# Sequence changes in a minibinder designed against an Aeromonas response regulator

The target was a DNA-binding response regulator from Aeromonas, and the sequence used may represent one domain of it. The binder was a helical protein of 80 residues.

Target sequence: MPSPSQLPLYLVDDDRAVLDALRFMLESSELALDCFDDGARFLAEVDLNLPACLILDCRMPGLSGPELQQRLKEAQSPIAILFLTGHGDVPLAVESLKQGAIDFLQKPVKLAPLLGAIDRAWQVTRGAATRLAHRRAYRRLPPREHQLLQLIAQGHKNQQIASTLCISVRTVEVCRASLMKRLEVESMAELMLLYADVTSTPD

Starting binder sequence: MLTKEERRKFFELFKELLKEAMKEVGIDPKDIDELSENPELRRRVYRTIRRLFRERRKGIYDPFEEKEISKYFYAFFGPN

Predicted complex (target, then binder):
Amino acid sequence: MPSPSQLPLYLVDDDRAVLDALRFMLESSELALDCFDDGARFLAEVDLNLPACLILDCRMPGLSGPELQQRLKEAQSPIAILFLTGHGDVPLAVESLKQGAIDFLQKPVKLAPLLGAIDRAWQVTRGAATRLAHRRAYRRLPPREHQLLQLIAQGHKNQQIASTLCISVRTVEVCRASLMKRLEVESMAELMLLYADVTSTPD
Amino acid sequence: MLTKEERRKFFELFKELLKEAMKEVGIDPKDIDELSENPELRRRVYRTIRRLFRERRKGIYDPFEEKEISKYFYAFFGPN
Repeated sequence: MPSPSQLPLYLVDDDRAVLDALRFMLESSELALDCFDDGARFLAEVDLNLPACLILDCRMPGLSGPELQQRLKEAQSPIAILFLTGHGDVPLAVESLKQGAIDFLQKPVKLAPLLGAIDRAWQVTRGAATRLAHRRAYRRLPPREHQLLQLIAQGHKNQQIASTLCISVRTVEVCRASLMKRLEVESMAELMLLYADVTSTPD
Repeated sequence: MLTKEERRKFFELFKELLKEAMKEVGIDPKDIDELSENPELRRRVYRTIRRLFRERRKGIYDPFEEKEISKYFYAFFGPN
């Protein structure tokens, strides 16, 4: 079974030898690699809403690496991308980084740099998936919980909140616990950081 | 013309012979990146793999197999 710190790892490259080589190299590190030789098949078969690392070839017939990257961006996918580049692909790799890719790696791919890049990609995608989940939970809050969160963020104490909402302090405590559970935060500090992040985004 | 299953069988043999070749030249499979950084070791491993394949084929030369060996070696380590 994969460790709790490991997330799905995908590779999209139309070159079978590259697919086989990377799968072999990663087996020694006990990492499972799901391989696709076609970008459209990847998009059809993978849940794009879940965190993962995608190792992605830049040049492929049909759907190219940059085109697949754009599709994931349009889907607001938390999937983190590592591009594979051949010689002469530097401008494409630079543009991919500007579009949000985590990194690029030159072929032939060396094991140690690849492992480091995967670890960084997993950290990024996990954070992105958490933020996506928090934004969804925030948007689903009932009007009373939106009011409660606003009053909490303004620094009001439970008794002041109770007076404003015309409810008991005990009910405020219950609503506060429910709010924290819905937003999947465990402390007031986490709640305030999440609130600042979610409300600072122009939408 | 290799079928999907024939390619799989070929790659399984290639993996085994790569590990054997690395061991013969004194390189632990975990240190595979040393081959990318040392052209002399890379060339020794490549020659060893080709020798091992020929031994398994009892000396029979197959130009398609030789091309596939080079293709996989290139995918792992790049050109010599």

The target site comprised a helical stretch (R16, A17, V18, D20, A21, F24 and M25) and a loop (P108, V109 and K110) leading into the helical residues L111 and A112.

All structures and all effects on binding were computed, not measured. Each mutant was compared with the parent sequence, meaning the best design up to that point.

## 1. F11L and Y72W

For the binder carrying F11L and Y72W, the predicted verdict was impaired binding. The changes removed an aromatic ring from helix 1 and enlarged one in helix 4. Neither the starting design nor the mutant could be placed reliably on the target, so contacts offered no explanation.

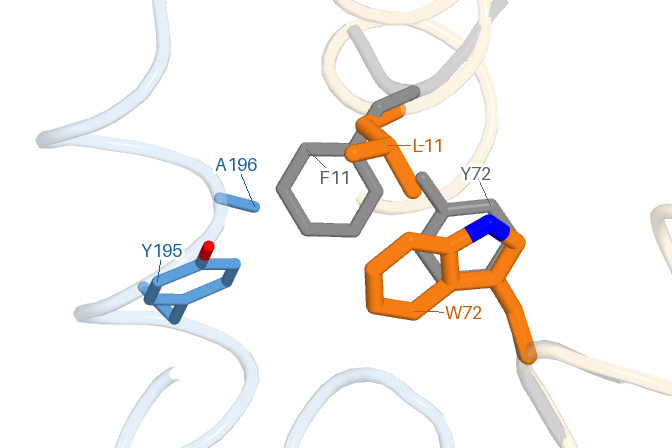
Binder changes Y72W and F11L near target Y195 and A196, with the old binder laid onto the new pose (old side chains gray, new ones orange, target residues blue). Here and below, any dashes link polar atoms that lie close in one sampled model; only those that persist from model to model count as bonds in the text.

## 2. E37M and F77Y

With E37M and F77Y, the binder was predicted to hold the target less avidly. Helix 2 lost a negative charge and helix 4 gained a hydroxyl group. The binding mode remained uncertain, leaving the decline unexplained.

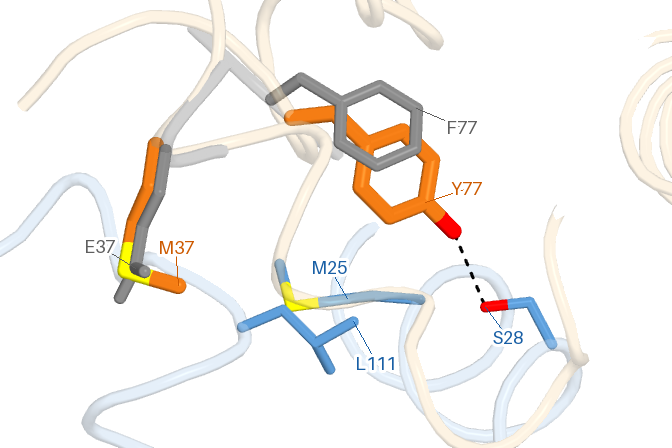
F77Y and E37M near target M25, S28 and L111, with the old binder laid onto the new pose.

## 3. S36R and A75R

The S36R/A75R mutant was expected to bind more weakly than the parent sequence. Long, positive side chains replaced small ones in helices 2 and 4, again without yielding a dependable model of the complex. The starting sequence remained the parent.

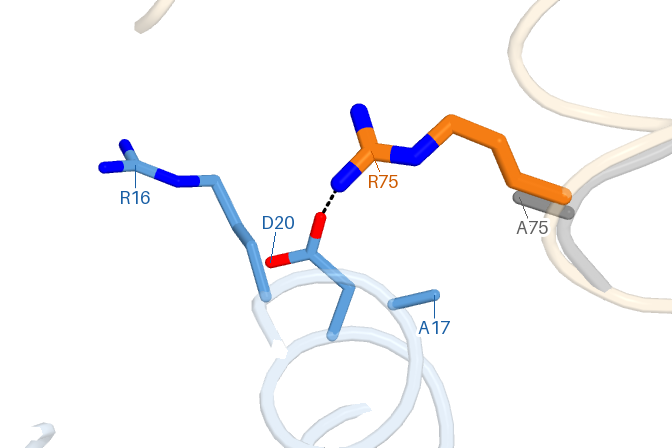
A75R near target R16, A17 and D20, with the old binder laid onto the new pose.

## 4. S36I and K71I

S36I and K71I made the binder tighter in the prediction. A well-defined pose emerged, in which binder I36, in helix 2, rested against target P108 and K110, while I71, in helix 4, only grazed target A17. Isoleucine plausibly suited the proline ring and the hydrocarbon stem of lysine better than a small, polar serine, although the two changes were not separated. This mutant became the parent sequence.

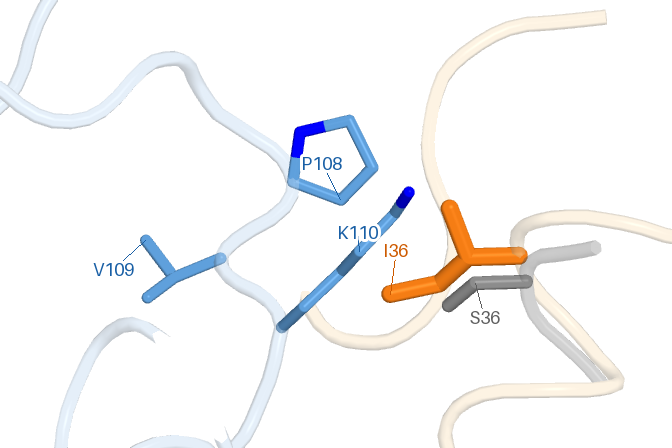
S36I beside target P108, V109 and K110.

## 5. P29E and I36S

The computed verdict on P29E with I36S was an impaired binder. Binder P29, in a loop, had made no lasting target contact, whereas I36 had lain against target P108 and K110. The defined pose disappeared even though I71 was still present. This was consistent with a need for a hydrophobic residue at position 36, though loss of the loop proline may have contributed.

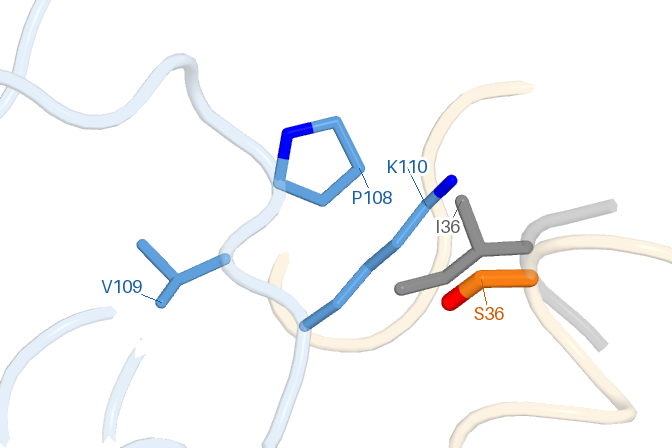
I36S beside target P108, V109 and K110.

## 6. L18F and I32V

With L18F and I32V, the modelled binder engaged the target far less avidly. Binder L18 (helix 1) and I32 (helix 2) had each just brushed target F24, and the mutant had no reliable placement. Such light contacts hardly explained so large an effect; the binder's own packing may have been disturbed.

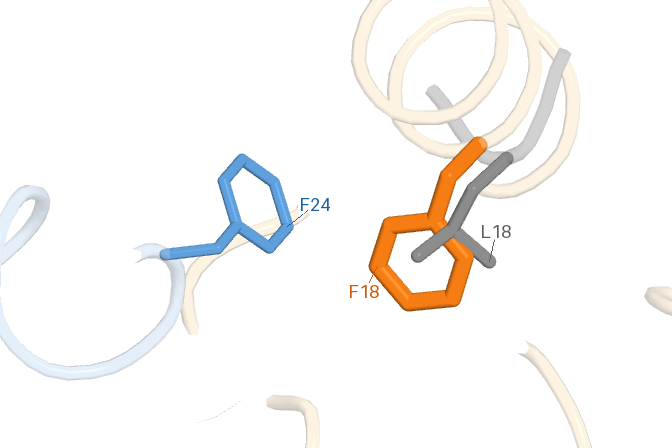
L18F beside target F24.

## 7. E37Q and Y72P

The E37Q/Y72P mutant was expected to bind much more weakly. Binder E37 had lain against target K110 and formed a salt bridge with it, while Y72 had covered target A17 and D20 and hydrogen-bonded to D20. Glutamine lacks the charge, and proline lacks the ring and hydroxyl of tyrosine and tends to break helices. Either change could have cost the mutant its defined pose.

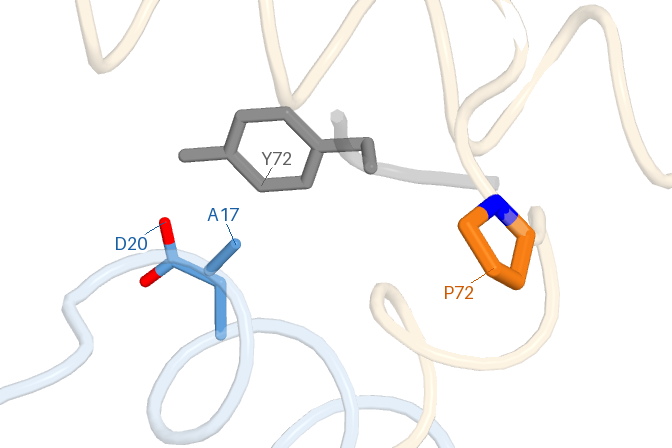
Y72P near target A17 and D20, with the mutant laid onto the earlier design's pose.

## 8. D33V and Y72V

D33V and Y72V were predicted to make a far looser binder. Binder D33, in helix 2, had sat against target K110 and L111 and hydrogen-bonded to the backbone of L111 and A112. A valine side chain could supply neither these bonds nor the one from Y72 to target D20. No convincing pose remained, and the two effects could not be disentangled.

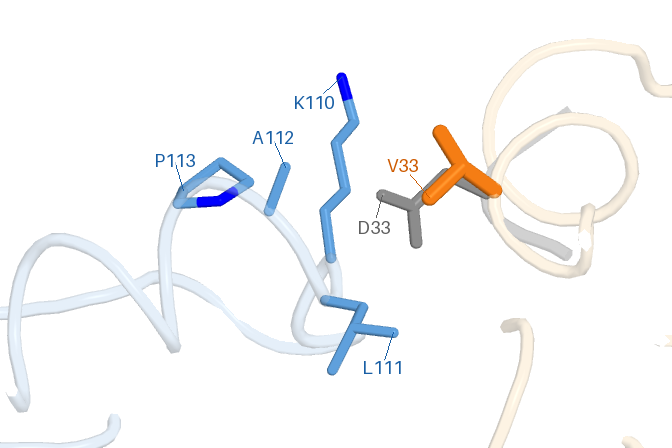
D33V near target K110, L111, A112 and P113, with the mutant laid onto the earlier design's pose.

## 9. Y72F and F77A

For Y72F with F77A, the predicted verdict was impaired binding, and the pose became uncertain. Phenylalanine kept the ring at binder position 72 but lacked the hydroxyl able to bond to target D20, suggesting that the ring alone might not suffice. However, F77A also removed a bulky helix 4 residue that had lightly touched target P108.

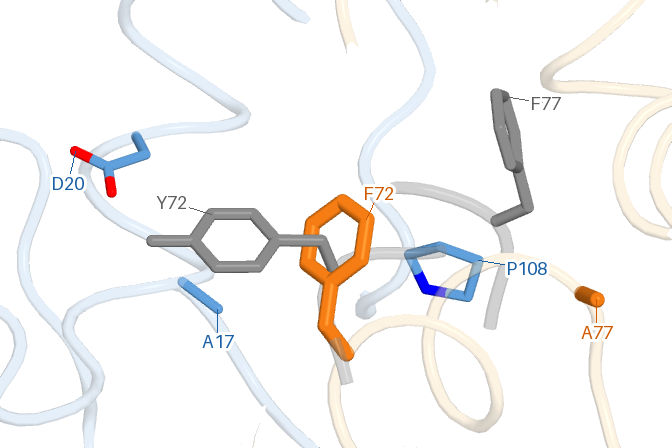
Y72F and F77A near target A17, D20 and P108, with the mutant laid onto the earlier design's pose.

## 10. E37D

With E37D alone, the binder was predicted to engage the target more avidly. Binder D37 retained the salt bridge to target K110 but gave up the packing that E37 had made against it. The shorter, less flexible acid may have held the charge pair at a lower cost in mobility. The change entered the parent sequence.

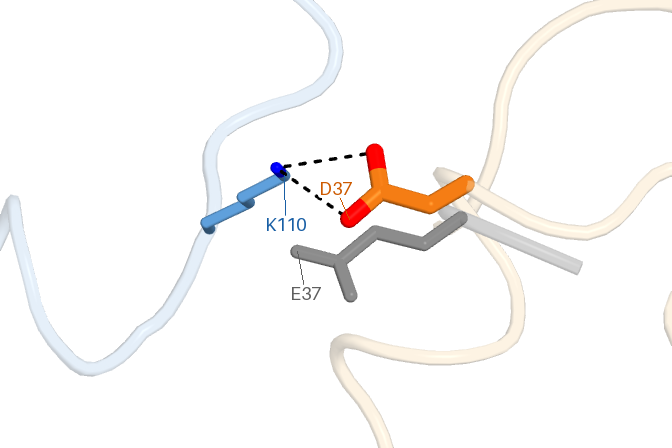
E37D beside target K110.

## 11. K4E and P63K

The K4E/P63K mutant was expected to bind more tightly than its parent. Binder K4, in helix 1, had had no stable partner on the target, whereas E4 formed a salt bridge with target R16. Loop position 63 made no sustained contact before or after. The new charge pair was the likelier cause, though it was not tested alone, and both changes were carried forward.

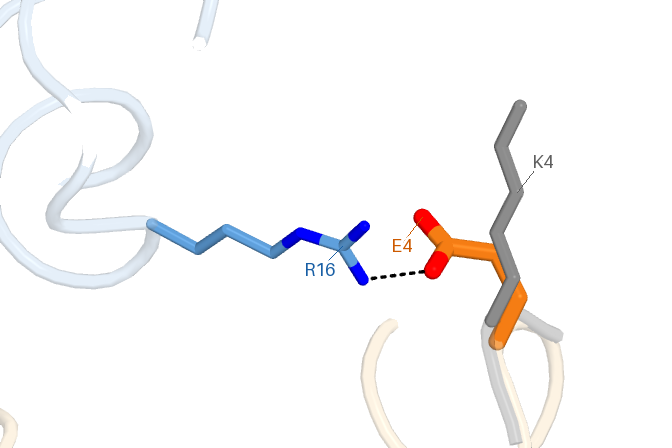
K4E beside target R16.

## 12. D33G

D33G made the binder far looser in the prediction. Glycine lost the packing against target K110 and L111 and the hydrogen bonds to the backbone of L111 and A112. Elsewhere, binder F11 lost its packing on target F24, and I36 on target P108. This single change suggested that the aspartate anchored the wider interface, probably by accepting bonds from backbone amides at the start of a target helix. Glycine may also have loosened binder helix 2.

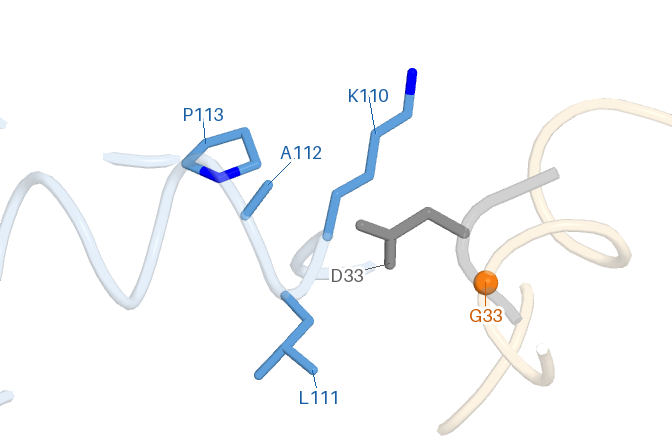
D33G beside target K110, L111, A112 and P113.

## 13. R7H and F77M

The computed verdict on R7H with F77M was a severely impaired binder. Binder R7, in helix 1, had stood near the like charge of target R16, and F77 had only skimmed target P108. Histidine should have eased the repulsion, yet the mutant lacked a reliable pose. The contacts did not account for this.

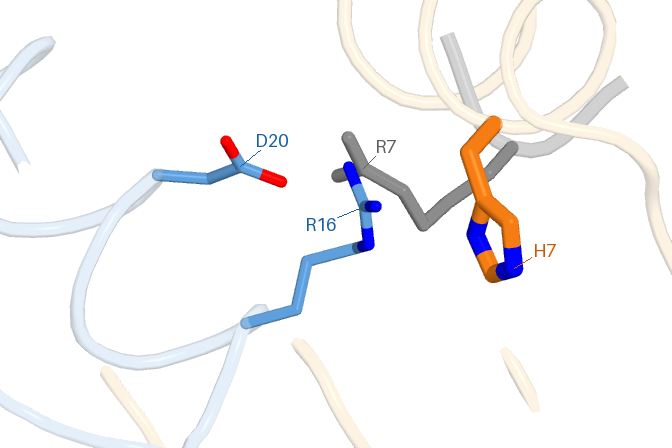
R7H beside target R16 and D20.

## 14. I49V and Y74E

With I49V and Y74E, the binder was predicted to bind about as well as before. Position 49, in helix 3, made no persistent target contact with either residue, and E74, in helix 4, gave up only the marginal contact of Y74 with target P108. Both positions appeared peripheral, and the parent sequence was retained.

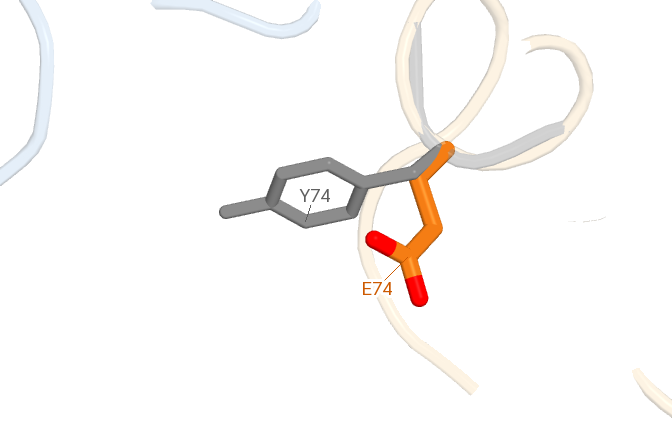
Y74E, with no target residue close enough to be drawn.

## 15. F11E and F76Q

The F11E/F76Q mutant was expected to bind far more weakly. Binder F11, in helix 1, had packed against target D20 and F24, and F76, in helix 4, against target A21, F24 and M25. Polar replacements were presumably ill suited to this largely hydrophobic patch, and E11 could also have been repelled by target D20. The defined binding mode was lost.

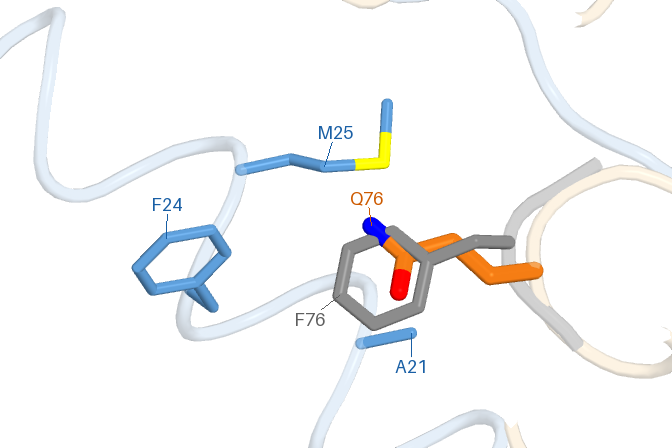
F76Q near target A21, F24 and M25, with the mutant laid onto the earlier design's pose.

## 16. K9L and I32M

K9L and I32M produced a tighter binder in the prediction. Position 9, in helix 1, had no lasting target contact either way. Binder I32 by now had none either, but M32 just reached target F24 and M25. The longer methionine may have extended the hydrophobic contact, or leucine may have steadied helix 1. Both changes joined the parent sequence.

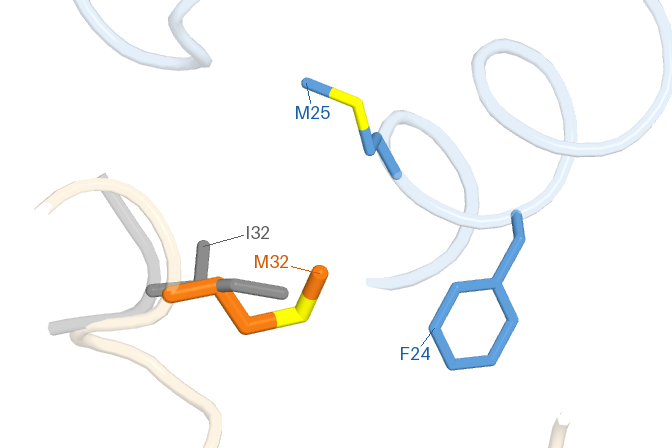
I32M beside target F24 and M25.

## 17. F76V

For F76V, the predicted verdict was greatly impaired binding. Binder F76 had spanned target A21, F24 and M25, whereas V76 reached only A21, and binder A75 lost its packing on target V18. Binder K15 gained a salt bridge to target E27 and L18 settled against target F24, but these did not compensate. Valine was hydrophobic but apparently too small to cover the patch.

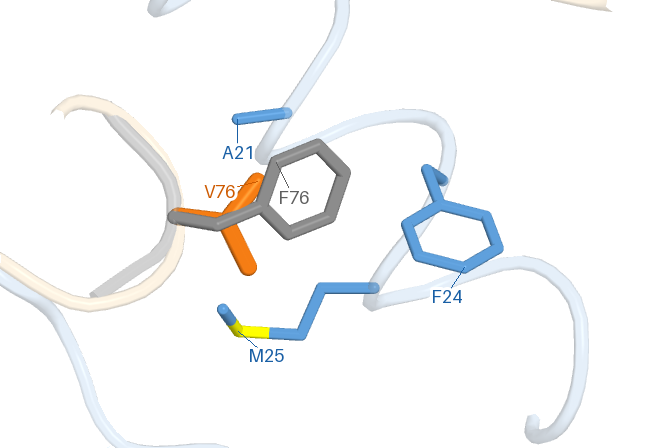
F76V beside target A21, F24 and M25.

## Final design and requirements of the site

The best design was mutant 16, which differed from the start by K4E, K9L, I32M, S36I, E37D, P63K and K71I. It was predicted to bind far better than the starting design, with a confidently modelled interface.

Final binder sequence: MLTEEERRLFFELFKELLKEAMKEVGIDPKDMDELIDNPELRRRVYRTIRRLFRERRKGIYDKFEEKEISIYFYAFFGPN

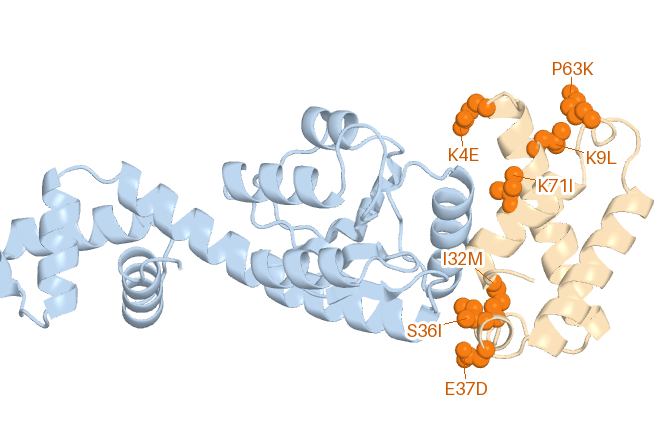
The final complex, with the target pale blue, the binder pale orange and side chains differing from the start shown as orange spheres.

On the target's helical stretch, the predictions favored a large aromatic residue at binder position 76, covering target A21, F24 and M25. Around it, binder F11 lay on target D20 and F24, K15 on target F24, and the small A75 on target A17 and V18. Tyrosine appeared preferable at binder position 72, where it both packed on target A17 and hydrogen-bonded to D20, although it was never changed alone.

Around the target's loop, the predictions favored aspartate at binder position 33 to bond with the L111 backbone, and a hydrophobic residue such as isoleucine at 36 against target P108 and K110. Acids complemented the site's positive charges: aspartate, in preference to glutamate, at binder position 37 for target K110, and probably glutamate at 4 for target R16.

The clearest changes to avoid were removing the side chain of binder D33 and shrinking F76, each of which alone caused a large predicted loss. Paired changes also argued against polar residues at binder positions 11 and 76, and against assuming that lightly contacting residues such as L18 and F77 could be replaced freely.